Mutating a minibinder against a barstar family protein

The target is a barstar family protein from the Rhizobium/Agrobacterium group, possibly one domain of it, and the binder is a helical minibinder of 65 residues. All structures and binding effects described here are computed predictions, not measurements.

Target sequence: MPLIIDCDGIANVEEFWDRYESSVGAESARFFGRNLNAIWDALEGGGPGCPDATHVIFKNAAKLRDLKTHSGDNFLAILREIATNVSSIRVEVL

Starting design: DEKEIELIIKYAEYVKKEVKEGKHIKVLRELINKLLYKMKEYLKNPEIKRYYEMLKIIKEKIDKQ

In silico complex, binder last:
Amino acid sequence: MPLIIDCDGIANVEEFWDRYESSVGAESARFFGRNLNAIWDALEGGGPGCPDATHVIFKNAAKLRDLKTHSGDNFLAILREIATNVSSIRVEVL
Amino acid sequence: DEKEIELIIKYAEYVKKEVKEGKHIKVLRELINKLLYKMKEYLKNPEIKRYYEMLKIIKEKIDKQ
């Protein structure tokens, strides 16, 4: 059973992190870092922010196309890179 | 509360394990800082105090790198 994280309606990076934390649940979200390095660790290594799933789908990811990291990098591009590099669970960005 | 103590210990053990593997060091550093901060509320608990001292040692090692 995949965990589906619907990106529809997300207008900024903070809303993405709110949606992610809601999706993984309050316990998993406690101590989660709310940045792309933190989600990479969570999905790969099982630390704070780790979903209770072996398959995660970021749906409607095109809605994230205009988001930038605080350093000005393309947020969606980095999320796709993370999805490609994580091997412990299946992560799709659709 | 008791659930928070359990979660703090869980992630302190996670840090101990992950630092040996050397992956995601920046994330571990941020997590250590959060754990040390919350542990201050529970230092009366001897188990928490032990993990607190362990995490300080790990943080010093990471900060030297």
């Amino acid at each position: 059973m995949p965990l589906i994280i619907d990106c529809d309606g997300i207008a900024n990076v903070e809303e993405f992190w709110d949606r992610y934390e809601s999706s993984v649940g309050a316990e998993s979200a406690r101590f989660f870092g709310r940045n792309l390095n933190a989600i990479w660790d969570a999905l790969e290594g099982g630390g704070p922010g780790c979903p209770d799933a072996t398959h995660v789908i970021f749906k409607n990811a095109a809605k994230l196309r205009d988001l930038k990291t605080h350093s000005g990098d393309n947020f969606l591009a980095i999320l796709r890179e993370i999805a490609t590099n994580v091997s412990s669970i299946r992560v799709e960005v659709l | 509360d008791e659930k928070e103590i359990e979660l703090i210990i869980k992630y302190a053990e996670y840090v101990k394990k992950e630092v040996k593997e050397g992956k995601h060091i920046k994330v571990l550093r941020e997590l250590i800082n959060k754990l040390l901060y919350k542990m201050k509320e529970y230092l009366k608990n001897p188990e928490i105090k032990r993990y607190y001292e362990m995490l300080k040692i790990i943080k010093e090692k990471i900060d030297k790198q």

The binder lays its first two helices across the target. Binder I8, Y11, L31, K34, L35 and K38 gather around target F31, an aromatic loop residue, with Y11 and L31 also reaching target P48. To one side, binder E4 forms a salt bridge with target R30. To the other, binder Y14, H24 and V27 surround target D41, which also has the like-charged binder E18 nearby. Each candidate below is made from, and compared with, the best design so far, called the template.

1. The mutation K26->P replaces a helix 2 lysine that has no steady target contact. Predicted binding is essentially unchanged, and the template stays. The proline makes no lasting contact either. Proline usually disrupts helices, but it is probably accommodated this near the start of one.

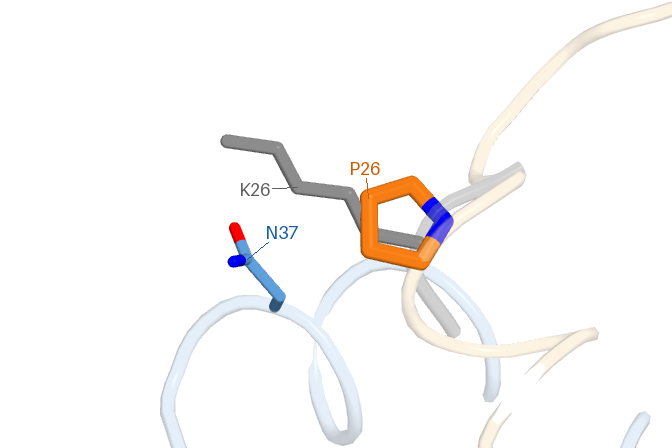
K26->P near target N37, with the old side chain in gray, the new one in orange and target residues in blue. Dashes in these pictures mark polar contacts in a single prediction; only those that persist from model to model count as bonds in the text.

2. L7->M and Y11->M come together on helix 1, where L7 rests against target E27 and R30, and Y11 against target F31, G47 and P48. The result is a large predicted loss, so neither is kept. The candidate has no reliable placement on the target. Flexible methionines may fit less snugly than a branched leucine and a flat ring, though the two effects cannot be separated.

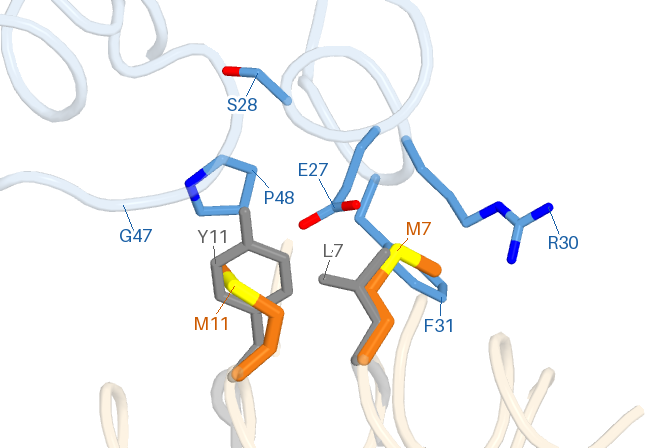
L7->M and Y11->M laid onto the template's pose, with target E27, R30, F31, G47 and P48.

3. Y14->H changes a residue that lies along target G45, G46 and G47, hydrogen bonding to target D41 and the G47 backbone. This is expected to help greatly, and the candidate becomes the template. Histidine keeps the D41 bond and the glycine contacts, but its backbone partner is now G45. Binder H24 also trades its hydrogen bond to target E44 for simple packing. Glycines leave the backbone exposed, and the smaller polar ring plausibly fits better between that backbone and the aspartate.

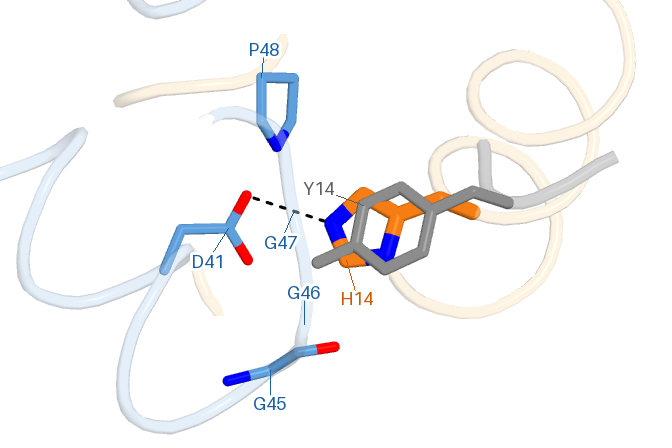
Y14->H with target D41 and the G45 to P48 stretch.

4. I5->K in helix 1 is paired with K49->Q in helix 3; neither original residue touches the target consistently. Predicted binding is reduced, and both are dropped. The new side chains also stay off the target, while binder H24 loses its packing against target E44. Direct contacts don't explain this, so the effect may run through the binder's own fold.

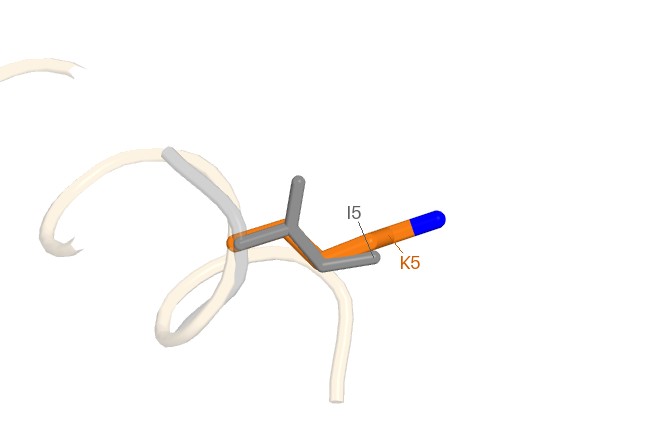
I5->K, with no target residue close enough to be drawn.

5. E30->R reverses the charge of a helix 2 residue that, in the template, hydrogen bonds to target N35. It is predicted to destabilize the complex severely and is not carried forward. No convincing bound arrangement emerges. Glutamate can accept a hydrogen bond from the asparagine, whereas arginine is a bulkier donor and might also be repelled by nearby target R34.

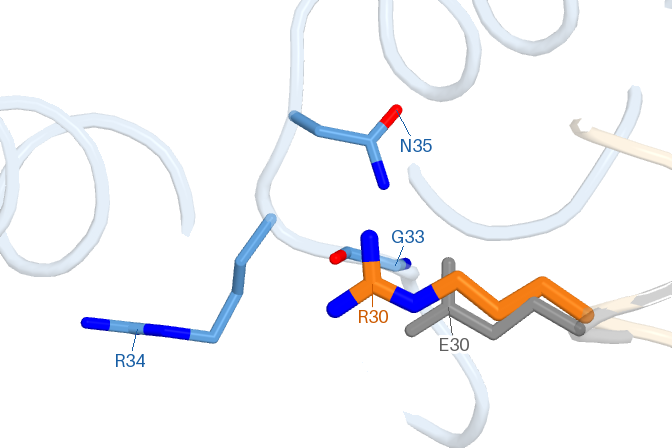
E30->R laid onto the template's pose, with target G33, R34 and N35.

6. K34->M and K38->A replace helix 2 lysines that lean on target F31, with K34 also hydrogen bonding to the target F32 backbone. The pair gives a predicted gain and joins the template. Both new residues still touch F31, although the backbone bond is gone. Nonpolar side chains probably suit the phenyl ring better than charges that prefer water, but neither mutation can be credited alone.

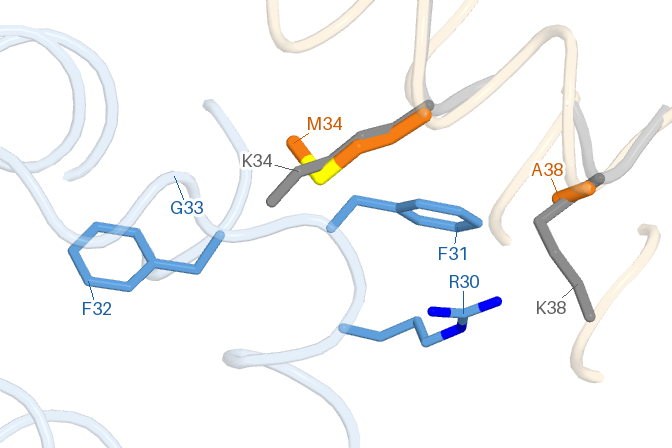
K34->M and K38->A with target R30, F31, F32 and G33.

7. This candidate combines K3->L and E18->Q. In the template, K3 packs against target E27 and forms a salt bridge with it, while E18 sits near the equally negative target D41. The combination is expected to hurt badly, so the template stands. Q18 gains a hydrogen bond to D41, but L3 only grazes E27. The lost salt bridge is the likelier cause, since the change at position 18 looks chemically favorable.

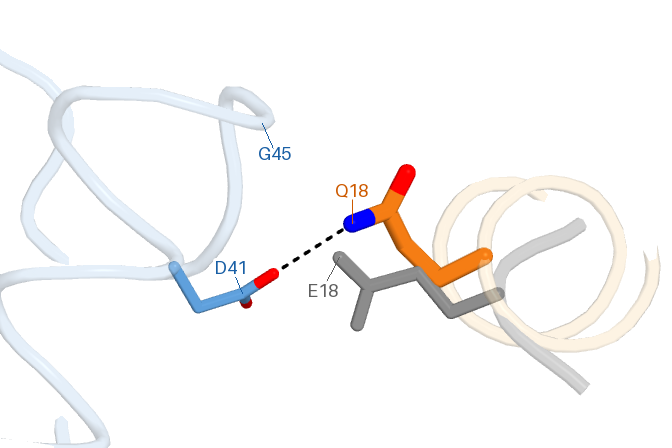
E18->Q with target D41 and G45.

8. K26->P returns, now with K61->E. In the current template K26 rests on target N37, and K61 in helix 3 has no regular target contact. Together they are predicted to be damaging and are set aside. P26 scarcely reaches N37, and E61 stays away from the target. Proline may cost more now that there is a contact to lose, or the charge reversal at 61 may act indirectly.

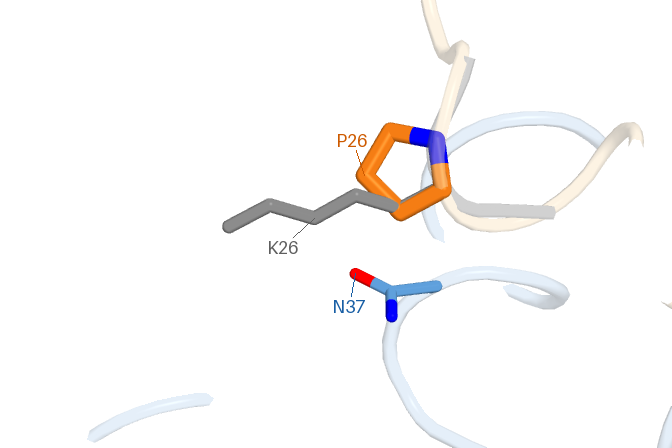
K26->P beside target N37.

9. E18->Q is joined by V27->A. E18 is the acid near target D41, and V27 nestles against target N37, A38 and D41. The pair is predicted to be tolerated, with no clear benefit, so the template is retained. Q18 again hydrogen bonds to D41, while A27 keeps N37 and D41 but no longer reaches A38. A better polar contact may offset poorer packing, or both changes may matter little.

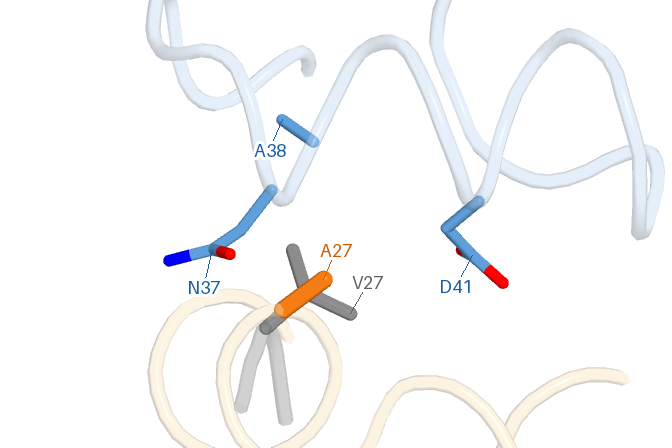
V27->A with target N37, A38 and D41.

10. K3->L is tried alone, replacing the lysine that pairs with target E27. Predicted binding is sharply reduced, and the lysine stays. The binder no longer settles into a dependable position. Leucine cannot complement a carboxylate, so this supports an important role for the salt bridge, and K3->L could by itself account for the result of candidate 7.

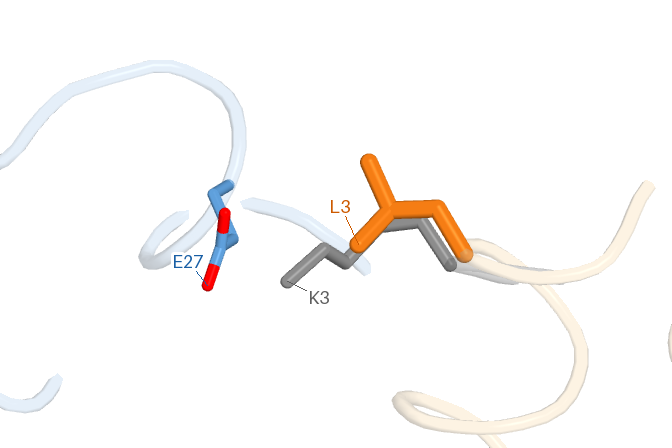
K3->L laid onto the template's pose, beside target E27.

11. V27->A now comes with N33->D. V27 contacts target N37, A38 and D41, whereas N33 has no steady partner on the target. A large predicted loss follows, and both are discarded. The binder shifts: A27 leaves the surface, D33 meets target G33, and binder H14 loses its hold on target D41 and G45. Binder K26 and R29 move onto D41, with R29 forming a salt bridge and also touching target N37, but these contacts evidently don't compensate. Since V27->A was tolerated in candidate 9, N33->D or this particular combination is the suspect.

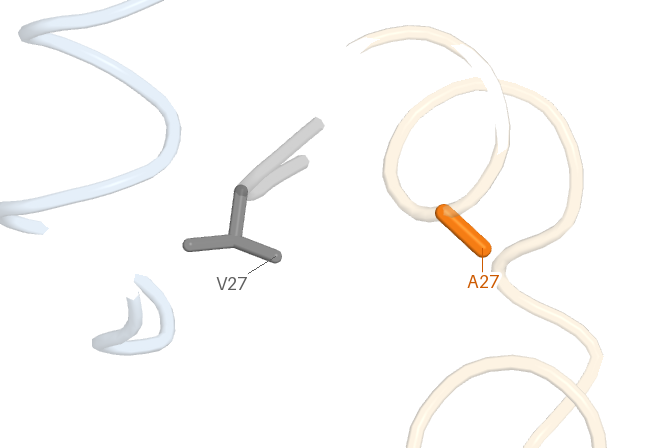
V27->A with the old binder laid onto the new pose and no target residue close enough to be drawn.

12. L28->M alters a helix 2 leucine with no sustained target contact. The mutation is predicted to be highly damaging and is left behind. M28 doesn't engage the target either, yet the binder moves, and packing is lost between binder H14 and target D41, binder H24 and target E44, and binder K26 and target N37. The leucine may help hold the helices in the arrangement these contacts need.

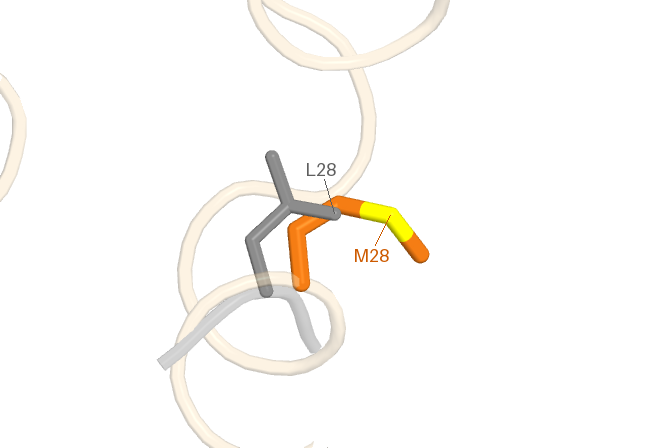
L28->M with the old binder laid onto the new pose and no target residue within drawing range.

13. K3->L and L28->M are combined, changing the partner of target E27 and the leucine just discussed, which lies off the interface. They are predicted to destabilize the complex greatly, and the template is unchanged. The modelled placement is too uncertain to read contacts from. Each was unfavorable alone, and neither appears to rescue the other.

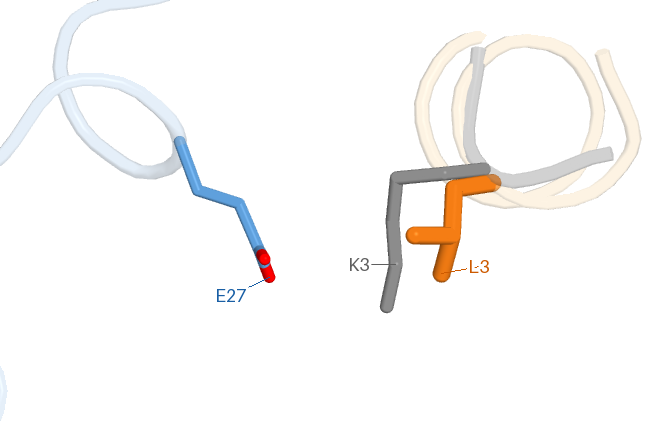
K3->L laid onto the template's pose, next to target E27.

14. M34->L and L35->F change neighboring residues that both sit against target F31. This is expected to hurt substantially, so M34 and L35 remain. No well-defined complex is obtained. Both replacements are hydrophobic, which suggests that shape matters too: a branched leucine or a bulky ring could crowd F31, though either mutation might be responsible.

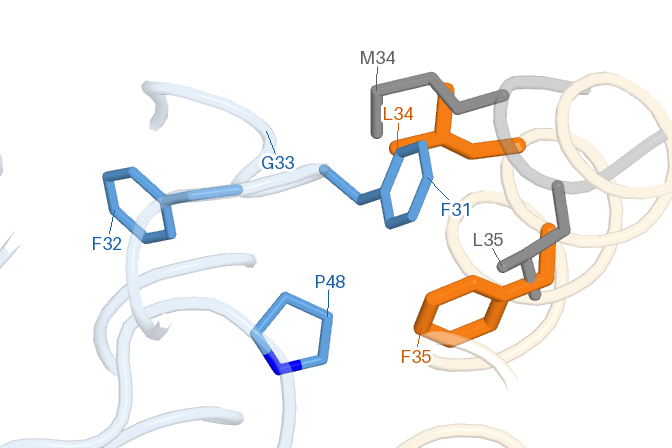
M34->L and L35->F with target F31, F32, G33 and P48.

15. E18->Q is paired with M34->K, which restores the original lysine in place of the methionine on target F31; E18 is still the acid near target D41. The outcome is a predicted loss, and neither is adopted. Q18 makes its hydrogen bond to D41, and K34 touches F31 without recovering the bond to the target F32 backbone. Because E18->Q was tolerated in candidate 9, the lysine is the more probable cause, consistent with F31 preferring nonpolar neighbors.

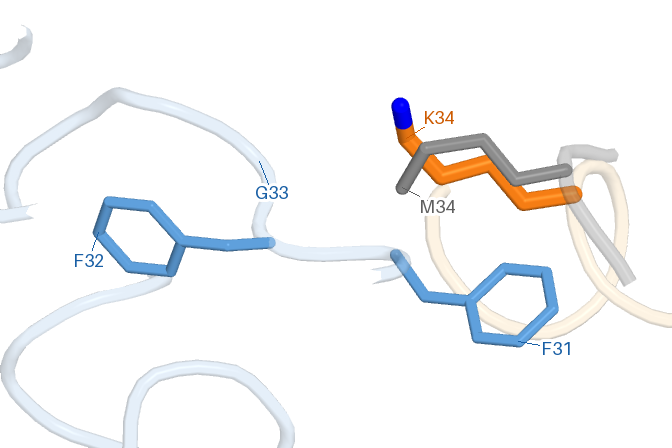
M34->K with target F31, F32 and G33.

16. Y51->E replaces a helix 3 tyrosine that makes no stable contact with the target. Predicted binding is much reduced, and the tyrosine is kept. E51 is also out of contact, so the interface offers no explanation. Swapping a large aromatic for a charge might weaken the packing that supports the binding helices.

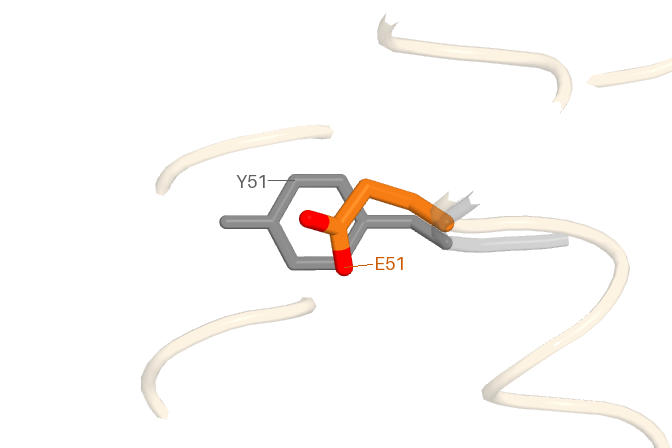
Y51->E, with no target residue near enough to be drawn.

The best design overall is candidate 6, which carries Y14->H, K34->M and K38->A. Its predicted binding is greatly improved over the start, and its interface is modelled with confidence.

Final design: DEKEIELIIKYAEHVKKEVKEGKHIKVLRELINMLLYAMKEYLKNPEIKRYYEMLKIIKEKIDKQ

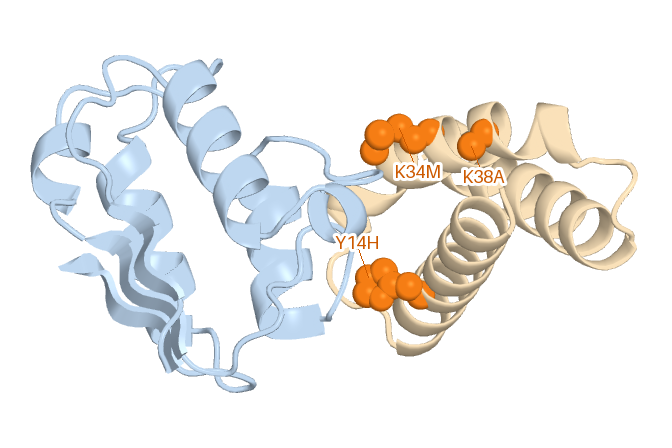
The final complex, with the target in pale blue, the binder in pale orange and side chains that differ from the start as orange spheres.

The predictions favor a largely nonpolar cradle for target F31 and P48, built from binder I8, Y11, L31, M34, L35 and A38. Shape seems to count as well, since the paired substitutions at 7 and 11, and at 34 and 35, fare poorly despite being hydrophobic. At binder position 14, they favor histidine over tyrosine, a compact ring that can hydrogen bond to target D41 while lying on the glycine stretch. Binder H24 and V27 pack alongside, and neutralizing E18 shows no net benefit in the combinations tried.

Around the edges, the predictions favor lysine at binder position 3 for target E27 and glutamate at 30 for target N35; binder E4 also pairs with target R30, though it is never varied. They argue against leucine at 3, arginine at 30, a likely unwelcome lysine at 34, and changes that pull H14 away from target D41. They also favor keeping binder L28 and Y51, which make no steady target contact but probably support the residues that do.